Biochemist: The target is the Activator of Hsp90 ATPase homolog 1-like protein from Bacteroidota: MTKKNLSLSISVNASANEAIKKISQVSKWWAKKVKGKSVKLNDKFTVVFGETFVDFQITEFVPNKKVVWLVTDCNLHWINNKKEWNNTEVVFEISSVKGKTKIDFTHIGLTPAAECYEDCKIGWTEHITDSLVKFIEKGKGKPQ

The starting antibody Fv, numbered sequentially along each chain, is: VH: EVQLVESGGGLVQPGGSLRLSCAASGYTFTTYSIHWVRQAPGKGLEWIGGIILEIGSSIFSPKFKGRFTISADTSKNTAYLQMNSLRAEDTAVYYCARGKFSRPFDYWGQGTLVTVSS VL: DIQMTQSPSSLSASVGDRVTITCRASSSGVSDFLHWYQQKPGKAPKLLIYSVDDRASGVPSRFSGSRSGTDFTLTISSLQPEDFATYYCQQSFRRSTFGQGTKVEIK

Here is the predicted structure of the unmutated complex.
Amino acid sequence: MTKKNLSLSISVNASANEAIKKISQVSKWWAKKVKGKSVKLNDKFTVVFGETFVDFQITEFVPNKKVVWLVTDCNLHWINNKKEWNNTEVVFEISSVKGKTKIDFTHIGLTPAAECYEDCKIGWTEHITDSLVKFIEKGKGKPQ
Amino acid sequence: EVQLVESGGGLVQPGGSLRLSCAASGYTFTTYSIHWVRQAPGKGLEWIGGIILEIGSSIFSPKFKGRFTISADTSKNTAYLQMNSLRAEDTAVYYCARGKFSRPFDYWGQGTLVTVSS
Amino acid sequence: DIQMTQSPSSLSASVGDRVTITCRASSSGVSDFLHWYQQKPGKAPKLLIYSVDDRASGVPSRFSGSRSGTDFTLTISSLQPEDFATYYCQQSFRRSTFGQGTKVEIK
């Protein structure tokens, strides 16, 4: 059966304000090809990786604390269940710990039961723990 | 200095099993991945799979899933390739290489020869 | 999986020649995760170019990489005696894939 949602935690040398602003700049750390806007509540955006796309809407935004991206449609090209991310949520929660900013990432609905789980776990881990951290701290990420 | 040293190659009969080792040194073992790449005589490079030590996950080329497994012992800074149900076409030099997610394989071992023959 | 079609499979060239080798990806999802390796007989591959166009440490400036869409090119501007080897491209997004290789031989 399903275990828990994929979650990752990182600590960065930046303010909470800078961290959440950098998260919104999706094309700098996750996907080179991004359509739409990804800054404020109700914004809609699409990330594109070759033949794969994911449509998002920002459904929750708490300044310096939280942002939620609802997956409204997708085509995960390489798997059979191409709509597997539909109605799942990507959650970023920001807090301060010992003079640094902690970012807690959760993909609600992405569990070990998912067909893409191992691929998606690897991809998210790279983009969150390596690319996003570098973008926040050094201004240069490694988007796909 | 980063070093990777493969061992455990040799002659094995069809249907047999063999475990290869990749001893790593000169860096923080758990923050990188270890990948296995093989090369049959006169042929090209073929990626088998890797272990992403930071998260404890393995990933394989579909061709090898089920017969080969990859593991590691972080107390010995060593990764392993367990090969089962070996066939003649598995005869190759087996390399281990260091990676990190989508980054290139920046360090390679010298390779160890596996010969599958009666 | 992203497939890499490498061409030519072999070529003959003289010292001083300009050599080009191409890899074509089956998907634009490869992004900049395309790398080139050099392998001499009896030796492990050695990283040459990473992320399309970045030279690895110690690699001479005669080696360069470029892309146009899903076509990636390794160029050796003036072939030297030590450059006779086999070259491989690699895409490294999740499940890695190598091209078939290009053997560069002395004419």
């Amino acid at each position: 059966m399903t275990k828990k949602n994929l979650s990752l935690s990182i600590s960065v040398n930046a303010s909470a304000n800078e961290a959440i602003k950098k998260i919104s700049q999706v094309s700098k750390w996750w996907a080179k090809k991004v359509k739409g806007k990804s800054v404020k509540l109700n914004d809609k955006f699409t990330v594109v990786f070759g033949e794969t796309f994911v449509d998002f809407q920002i459904t929750e935004f708490v300044p310096n604390k939280k942002v939620v991206w609802l997956v409204t449609d997708c085509n995960l090209h390489w798997i059979n269940n191409k709509k597997e991310w539909n109605n799942t949520e990507v959650v970023f929660e920001i807090s301060s710990v010992k003079g640094k900013t902690k970012i807690d990432f959760t993909h609600i609905g992405l569990t070990p039961a998912a067909e893409c789980y191992e691929d998606c776990k690897i991809g998210w881990t790279e983009h969150i723990t390596d690319s996003l951290v570098k973008f926040i701290e050094k201004g240069k990420g490694k988007p796909q | 200095e980063v070093q990777l040293v493969e061992s455990g190659g040799g002659l094995v009969q069809p249907g047999g099993s063999l475990r290869l080792s990749c001893a790593a040194s000169g860096y923080t073992f758990t923050t990188y991945s270890i990948h296995w790449v093989r090369q049959a005589p006169g042929k090209g490079l073929e990626w088998i799979g890797g272990i992403i030590l930071e998260i404890g996950s393995s990933i394989f080329s579909p061709k090898f899933k089920g017969r080969f497994t990859i593991s590691a012992d972080t107390s010995k800074n060593t990764a392993y390739l367990q090969m089962n149900s070996l066939r003649a076409e598995d005869t190759a030099v087996y390399y281990c290489a260091r990676g990190k997610f989508s980054r290139p394989f920046d360090y390679w071992g010298q390779g160890t020869l596996v010969t599958v023959s009666s | 999986d992203i497939q890499m079609t490498q061409s030519p499979s072999s070529l003959s060239a003289s010292v001083g020649d300009r050599v080009t080798i191409t890899c074509r990806a089956s998907s634009s999802g490869v992004s900049d995760f395309l790398h080139w390796y050099q392998q001499k007989p009896g030796k492990a591959p050695k990283l040459l170019i990473y992320s399309v166009d970045d030279r690895a440490s110690g690699v001479p400036s005669r080696f360069s990489g470029s892309r146009s869409g899903t076509d990636f090119t390794l160029t050796i501007s003036s072939l030297q005696p030590e450059d006779f080897a086999t070259y491989y491209c690699q895409q490294s997004f999740r499940r890695s894939t190598f091209g078939q290789g290009t053997k560069v031989e002395i004419k």

Structural biologist: All structures and outcomes here are computed predictions, so real binding may differ.

Biochemist: Take heavy I55->L + light S31->R + light F93->L. Heavy I55 rests against target K121, I122 and T125, and both light residues against target Q144. If built, would this variant beat the starting design?

Structural biologist: Probably not; it should fall far short. No reliable binding arrangement emerges, and with three contact residues changed together, none can be singled out.

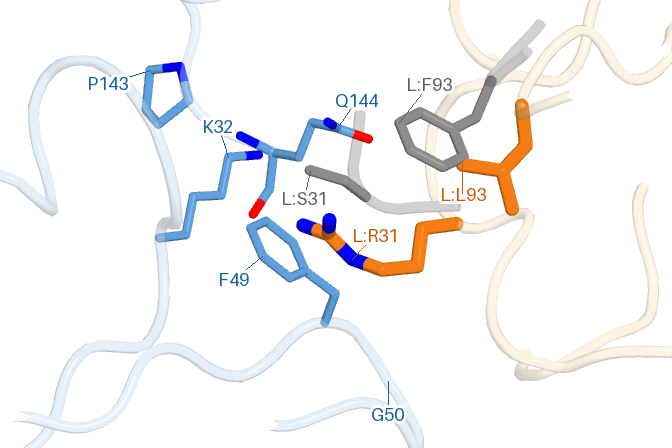
Light S31->R and F93->L near target K32, F49 and Q144, with old side chains gray, new ones orange and target residues blue. The close-ups each come from a single predicted structure, whose polar contacts are dashed; a bond that most other predictions lack is treated as absent in the text.

Biochemist: Heavy S102, in CDR-H3, hydrogen-bonds to target E126 through both backbone and side chain. Would you expect heavy S102->F to destabilise the complex?

Structural biologist: Yes, probably severely. The antibody has no convincing placement. Phenylalanine lacks the hydroxyl and needs much more room, which these surroundings may not provide.

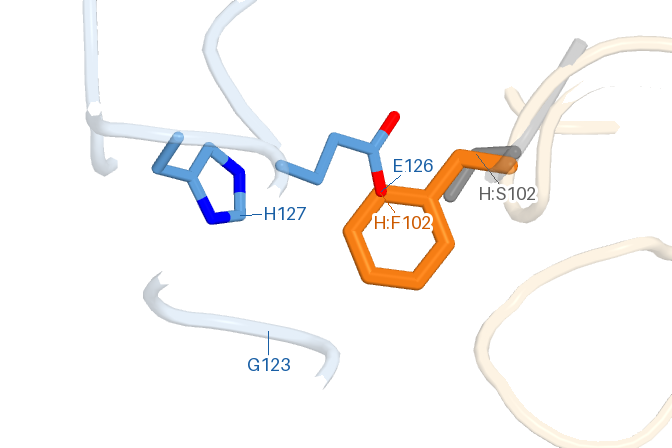
Heavy S102->F laid onto the baseline pose, beside target G123, E126 and H127.

Biochemist: Heavy K100, in the same loop, has no consistent target contact. Does heavy K100->L make the association less stable?

Structural biologist: Yes, much less stable in the prediction, with the docking left uncertain. The contacts don't explain this; the lysine may support the loop's shape or charge balance.

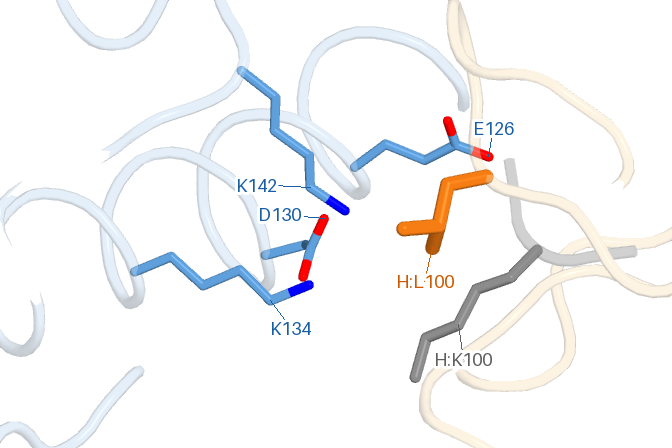
Heavy K100->L with target E126, D130, K134 and K142.

Biochemist: Heavy S57 hydrogen-bonds to target E118, heavy F101 lies against target T125 and E126, and light F33 meets target Q144. Would heavy S57->T + heavy F101->L + light F33->I outperform the baseline?

Structural biologist: It is predicted to bind far worse, with no dependable pose. Losing two broad aromatic surfaces could be responsible, though the mutations aren't separated.

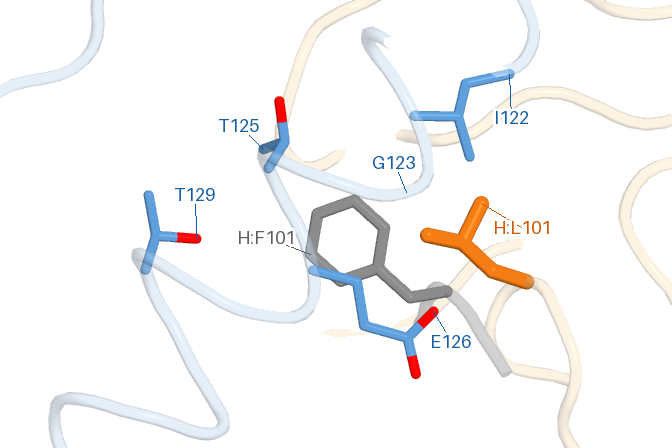
Heavy F101->L with target I122, T125 and E126.

Biochemist: Next is heavy E54->T + heavy F101->H + light R94->K. Besides the F101 contacts, heavy E54 grazes target T129, and light R94 leans on target D119 and hydrogen-bonds to its backbone. Would you expect destabilisation?

Structural biologist: Yes, likely a large one, and the placement is unresolved. Both variants replacing heavy F101 fare badly, hinting that its hydrophobic ring matters, but both carry other mutations.

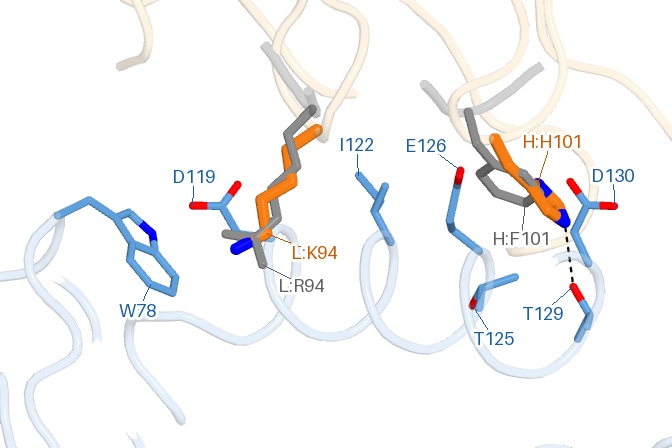
Heavy F101->H and light R94->K with target D119, I122, T125 and E126.

Biochemist: The backbone of light G29, in CDR-L1, hydrogen-bonds to target Q144. Is light G29->D expected to weaken the association?

Structural biologist: Yes, it is predicted to. The aspartate bonds to the backbone of target E51 instead, close to that residue's negative charge. Light S31 loses target Q144, and light R94 its bond to target D119. Replacing a flexible glycine may disturb how the light chain sits.

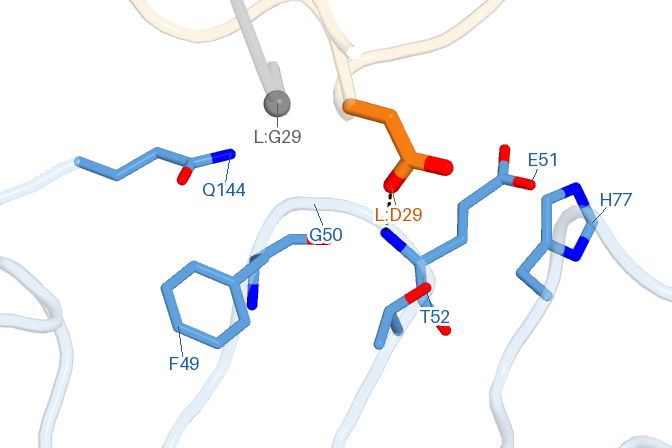
Light G29->D with target G50, E51 and Q144.

Biochemist: Heavy R103, in CDR-H3, forms a salt bridge with target D130 and sits near target K134. Is heavy R103->E predicted to bind better than the baseline?

Structural biologist: Most likely, yes, and it becomes the new baseline. The glutamate gives up the bridge and only brushes target K142. With target K134 and K142 nearby, a negative charge may suit this patch better than a positive one.

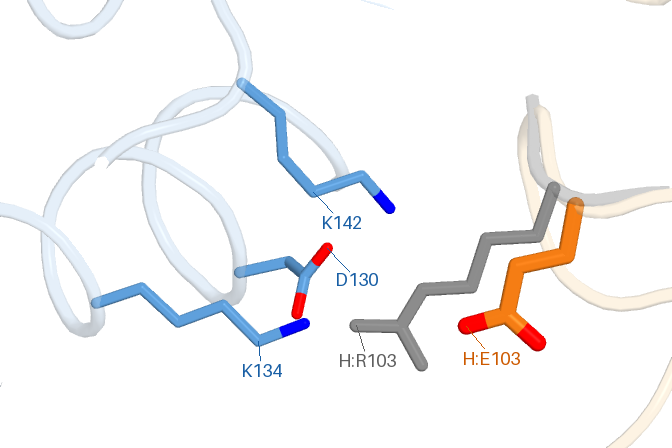
Heavy R103->E with target D130, K134 and K142.

Biochemist: Heavy S57 bonds to target E118, light S28 skims target G50, and light F93 now lies against target H127 and Q144. Should heavy S57->Q + light S28->N + light F93->Y destabilise the complex?

Structural biologist: No, stability likely stays about the same, so the baseline stands. Heavy Q57 bonds to the target E118 backbone and reaches target I122, light N28 still skims G50, and light Y93 adds hydrogen bonds to H127 and Q144. Those bonds may merely replace ones made with water.

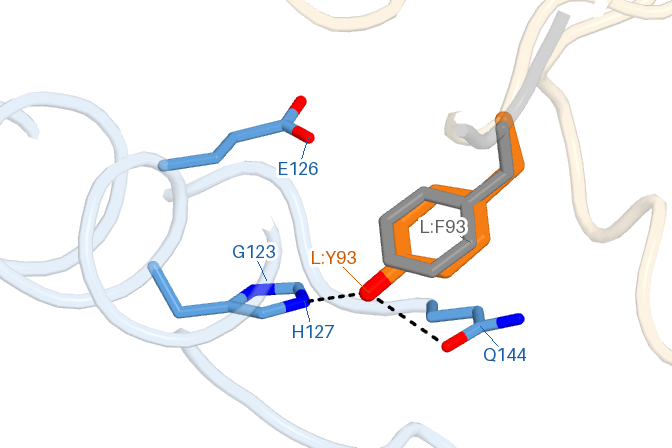
Light F93->Y with target H127 and Q144.

Biochemist: Heavy I52 touches target I122, light S31 meets target Q144 and bonds to the target P143 backbone, and light R95 pairs with target D119. Does heavy I52->L + light S31->Q + light R95->H loosen the association?

Structural biologist: Yes, greatly, according to the prediction, which yields no trustworthy pose. Mostly neutral histidine is a poor substitute in a salt bridge, but either other mutation could be responsible.

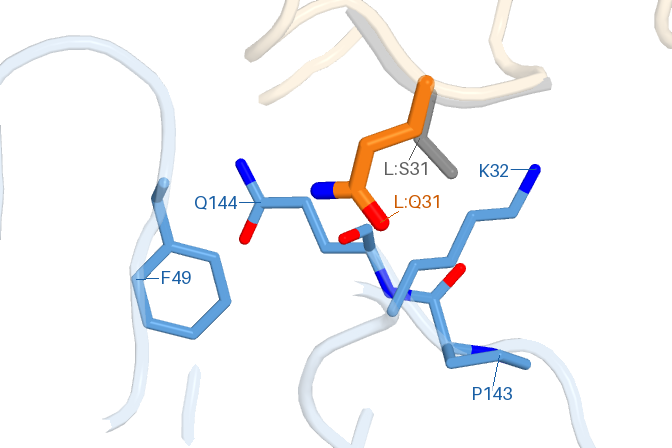
Light S31->Q laid onto the baseline pose, near target K32, P143 and Q144.

Biochemist: With heavy E103 in place, the light G29 backbone still bonds to target Q144. Would light G29->D beat this baseline?

Structural biologist: Probably not; it should fall far short. The backbone bond survives this time, while light R94 loses contact with target I122. Repulsion from target E51 doesn't appear, so it can't explain both results. The loop may simply favor glycine.

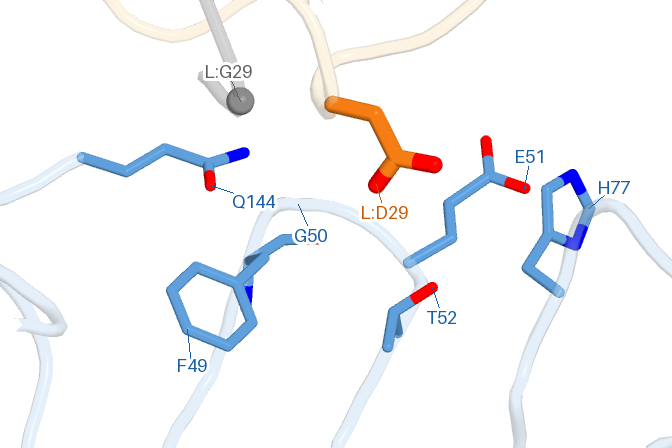
Light G29->D with target F49, E51 and Q144.

Biochemist: Heavy S102 bonds to target E126, light F33 rests on target Q144, and light R94 touches target D119 and I122, bonding to the D119 backbone. Would you expect heavy S102->F + light F33->N + light R94->I to destabilise the complex?

Structural biologist: No, it is likely stabilised, and all three mutations are carried forward. The antibody shifts. Heavy F102 covers target G123, E126, H127 and Q144, light N33 hydrogen-bonds to Q144, and light I94 lies against D119 and I122. Heavy I52 and I59 gain contacts, while light G29 and S31 let go of Q144.

Heavy S102->F alone was predicted to do badly on the starting design, so context evidently matters. Shrinking light F33 may make room for the new ring, but heavy E103 is also present now, and no single mutation earns the credit.

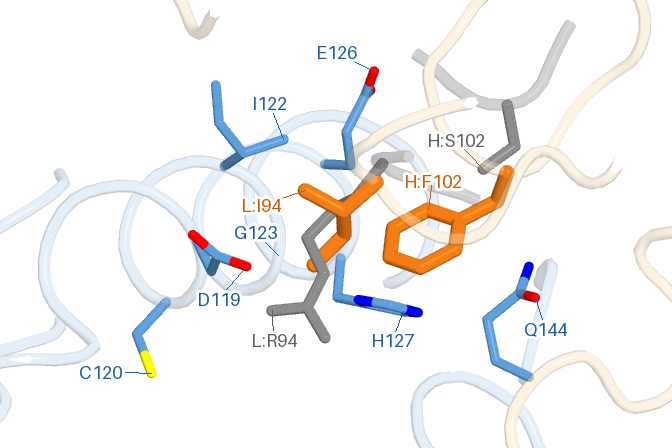
Light R94->I and heavy S102->F with target D119, I122, G123, E126 and H127.

Biochemist: Heavy F102 occupies that patch, light S28 now hydrogen-bonds to target E51, and light D32 pairs with target K32. Does heavy F102->I + light S28->L + light D32->G make the association less stable?

Structural biologist: Yes, far less stable in the prediction, with no settled docking. A ring, a hydroxyl and a charge disappear together, and any could matter.

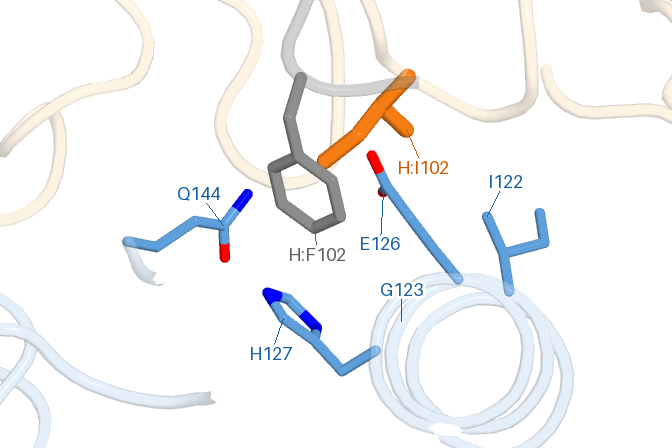
Heavy F102->I with target G123, E126, H127 and Q144.

Biochemist: Consider heavy I52->F + heavy K100->E + heavy F102->L. Alongside the F102 patch, I52 touches target I122, T125 and E126, and K100 now bridges to target D130, near target K134 and K142. Would this improve on the baseline?

Structural biologist: Probably not; the expected loss is large. The pose moves, F52 keeps only I122, L102 keeps only Q144, and E100 has no lasting contact. Heavy F101 also loses its backbone bond to target E126. Reduced packing and the lost salt bridge plausibly both contribute.

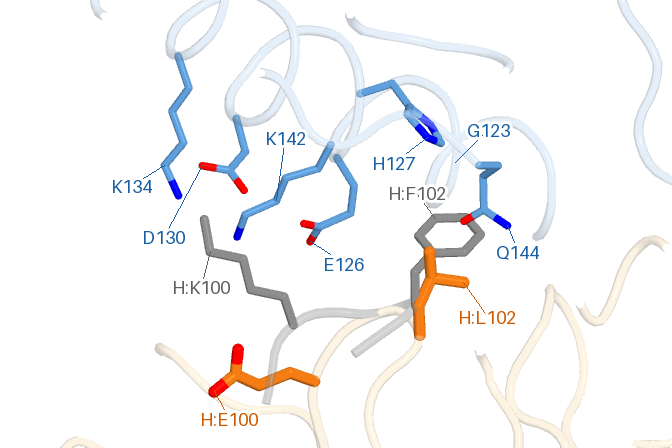
Heavy F102->L and K100->E with target E126, H127, D130 and Q144.

Biochemist: Heavy S58, in CDR-H2, makes no regular target contact. Would heavy S58->A destabilise the complex?

Structural biologist: No, stability likely stays about the same. Alanine also stays clear of the target, so the hydroxyl seems dispensable. The baseline keeps serine.

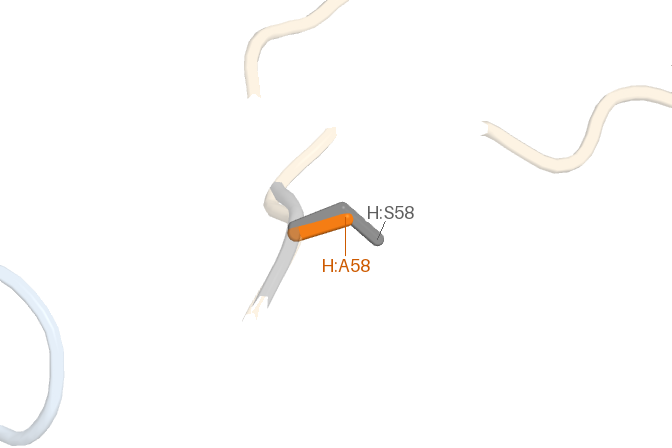
Heavy S58->A, with no target residue close enough to draw.

Biochemist: Heavy F102 sits against target G123, E126, H127 and Q144. Is heavy F102->Y expected to weaken the association?

Structural biologist: No, predicted stability is about level, and phenylalanine stays. Tyrosine covers the same residues, suggesting that the ring does the work and the hydroxyl adds little.

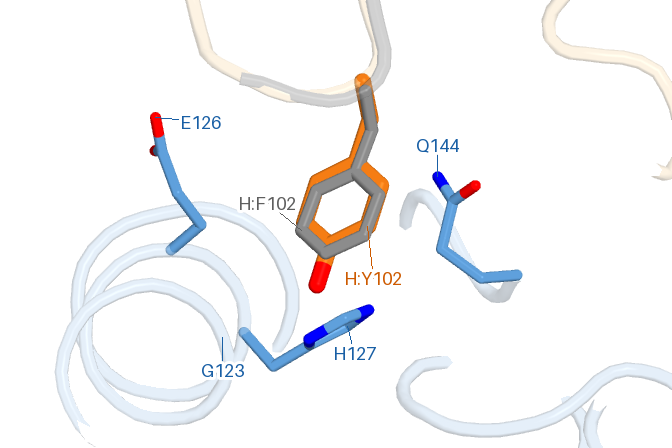
Heavy F102->Y with target G123, E126, H127 and Q144.

Biochemist: Heavy I55 now touches only target T125. If built, would heavy I55->V beat the baseline?

Structural biologist: Probably not; they'd be even, so isoleucine stays. Valine keeps that contact, although heavy S57 loses a hydrogen bond to target K121. A smaller branched side chain seems sufficient.

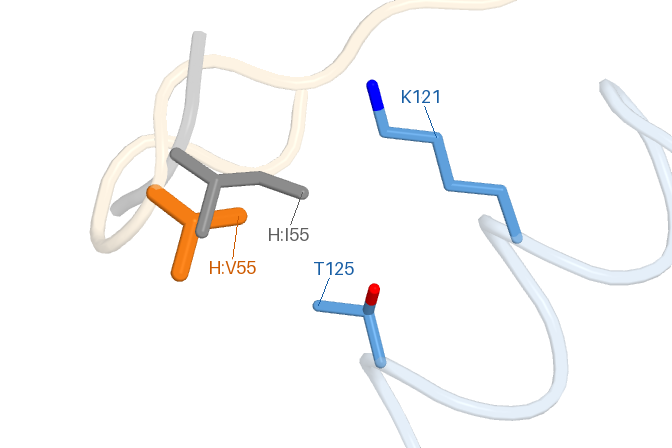
Heavy I55->V with target K121 and T125.

Biochemist: Which design comes out best?

Structural biologist: The one with heavy S102->F + heavy R103->E + light F33->N + light R94->I, predicted to bind far better than the start, with a confidently modelled interface: VH: EVQLVESGGGLVQPGGSLRLSCAASGYTFTTYSIHWVRQAPGKGLEWIGGIILEIGSSIFSPKFKGRFTISADTSKNTAYLQMNSLRAEDTAVYYCARGKFFEPFDYWGQGTLVTVSS VL: DIQMTQSPSSLSASVGDRVTITCRASSSGVSDNLHWYQQKPGKAPKLLIYSVDDRASGVPSRFSGSRSGTDFTLTISSLQPEDFATYYCQQSFIRSTFGQGTKVEIK

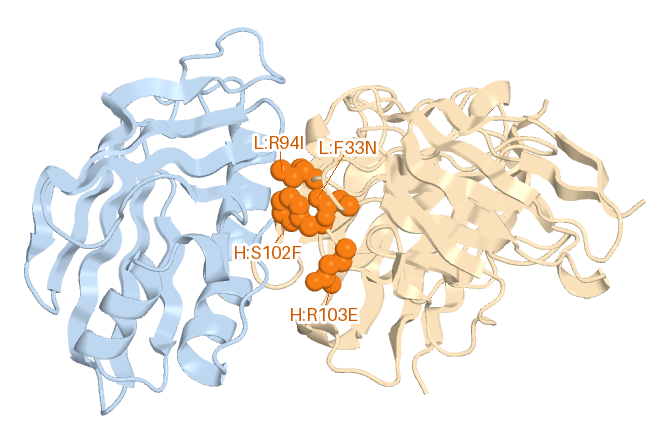
The whole final complex, target pale blue and binder pale orange, with side chains that differ from the start as orange spheres.

Biochemist: What does this target want from a binder?

Structural biologist: The predictions favor hydrophobic cover along the target's helical surface around I122, T125 and E126, supplied by heavy I52, I55, I59 and F101 and light I94. They favor phenylalanine or tyrosine at heavy 102, over target G123 and H127, though that is seen only alongside light N33, light I94 and heavy E103.

Around this core, the preferred design matches charges: heavy K100 with target D130, heavy E103 with target K142, light D32 with target K32, and light R95 with target E118 and D119. Light S27 and S28 hydrogen-bond to target E51, and light N33 to target Q144. Many of these roles are inferred from contacts rather than isolated mutations.

The predictions argue against aspartate at light 29, leucine at heavy 100 and arginine at heavy 103. More tentatively, they discourage replacing heavy F101 or trading the ring at heavy 102 for an aliphatic side chain.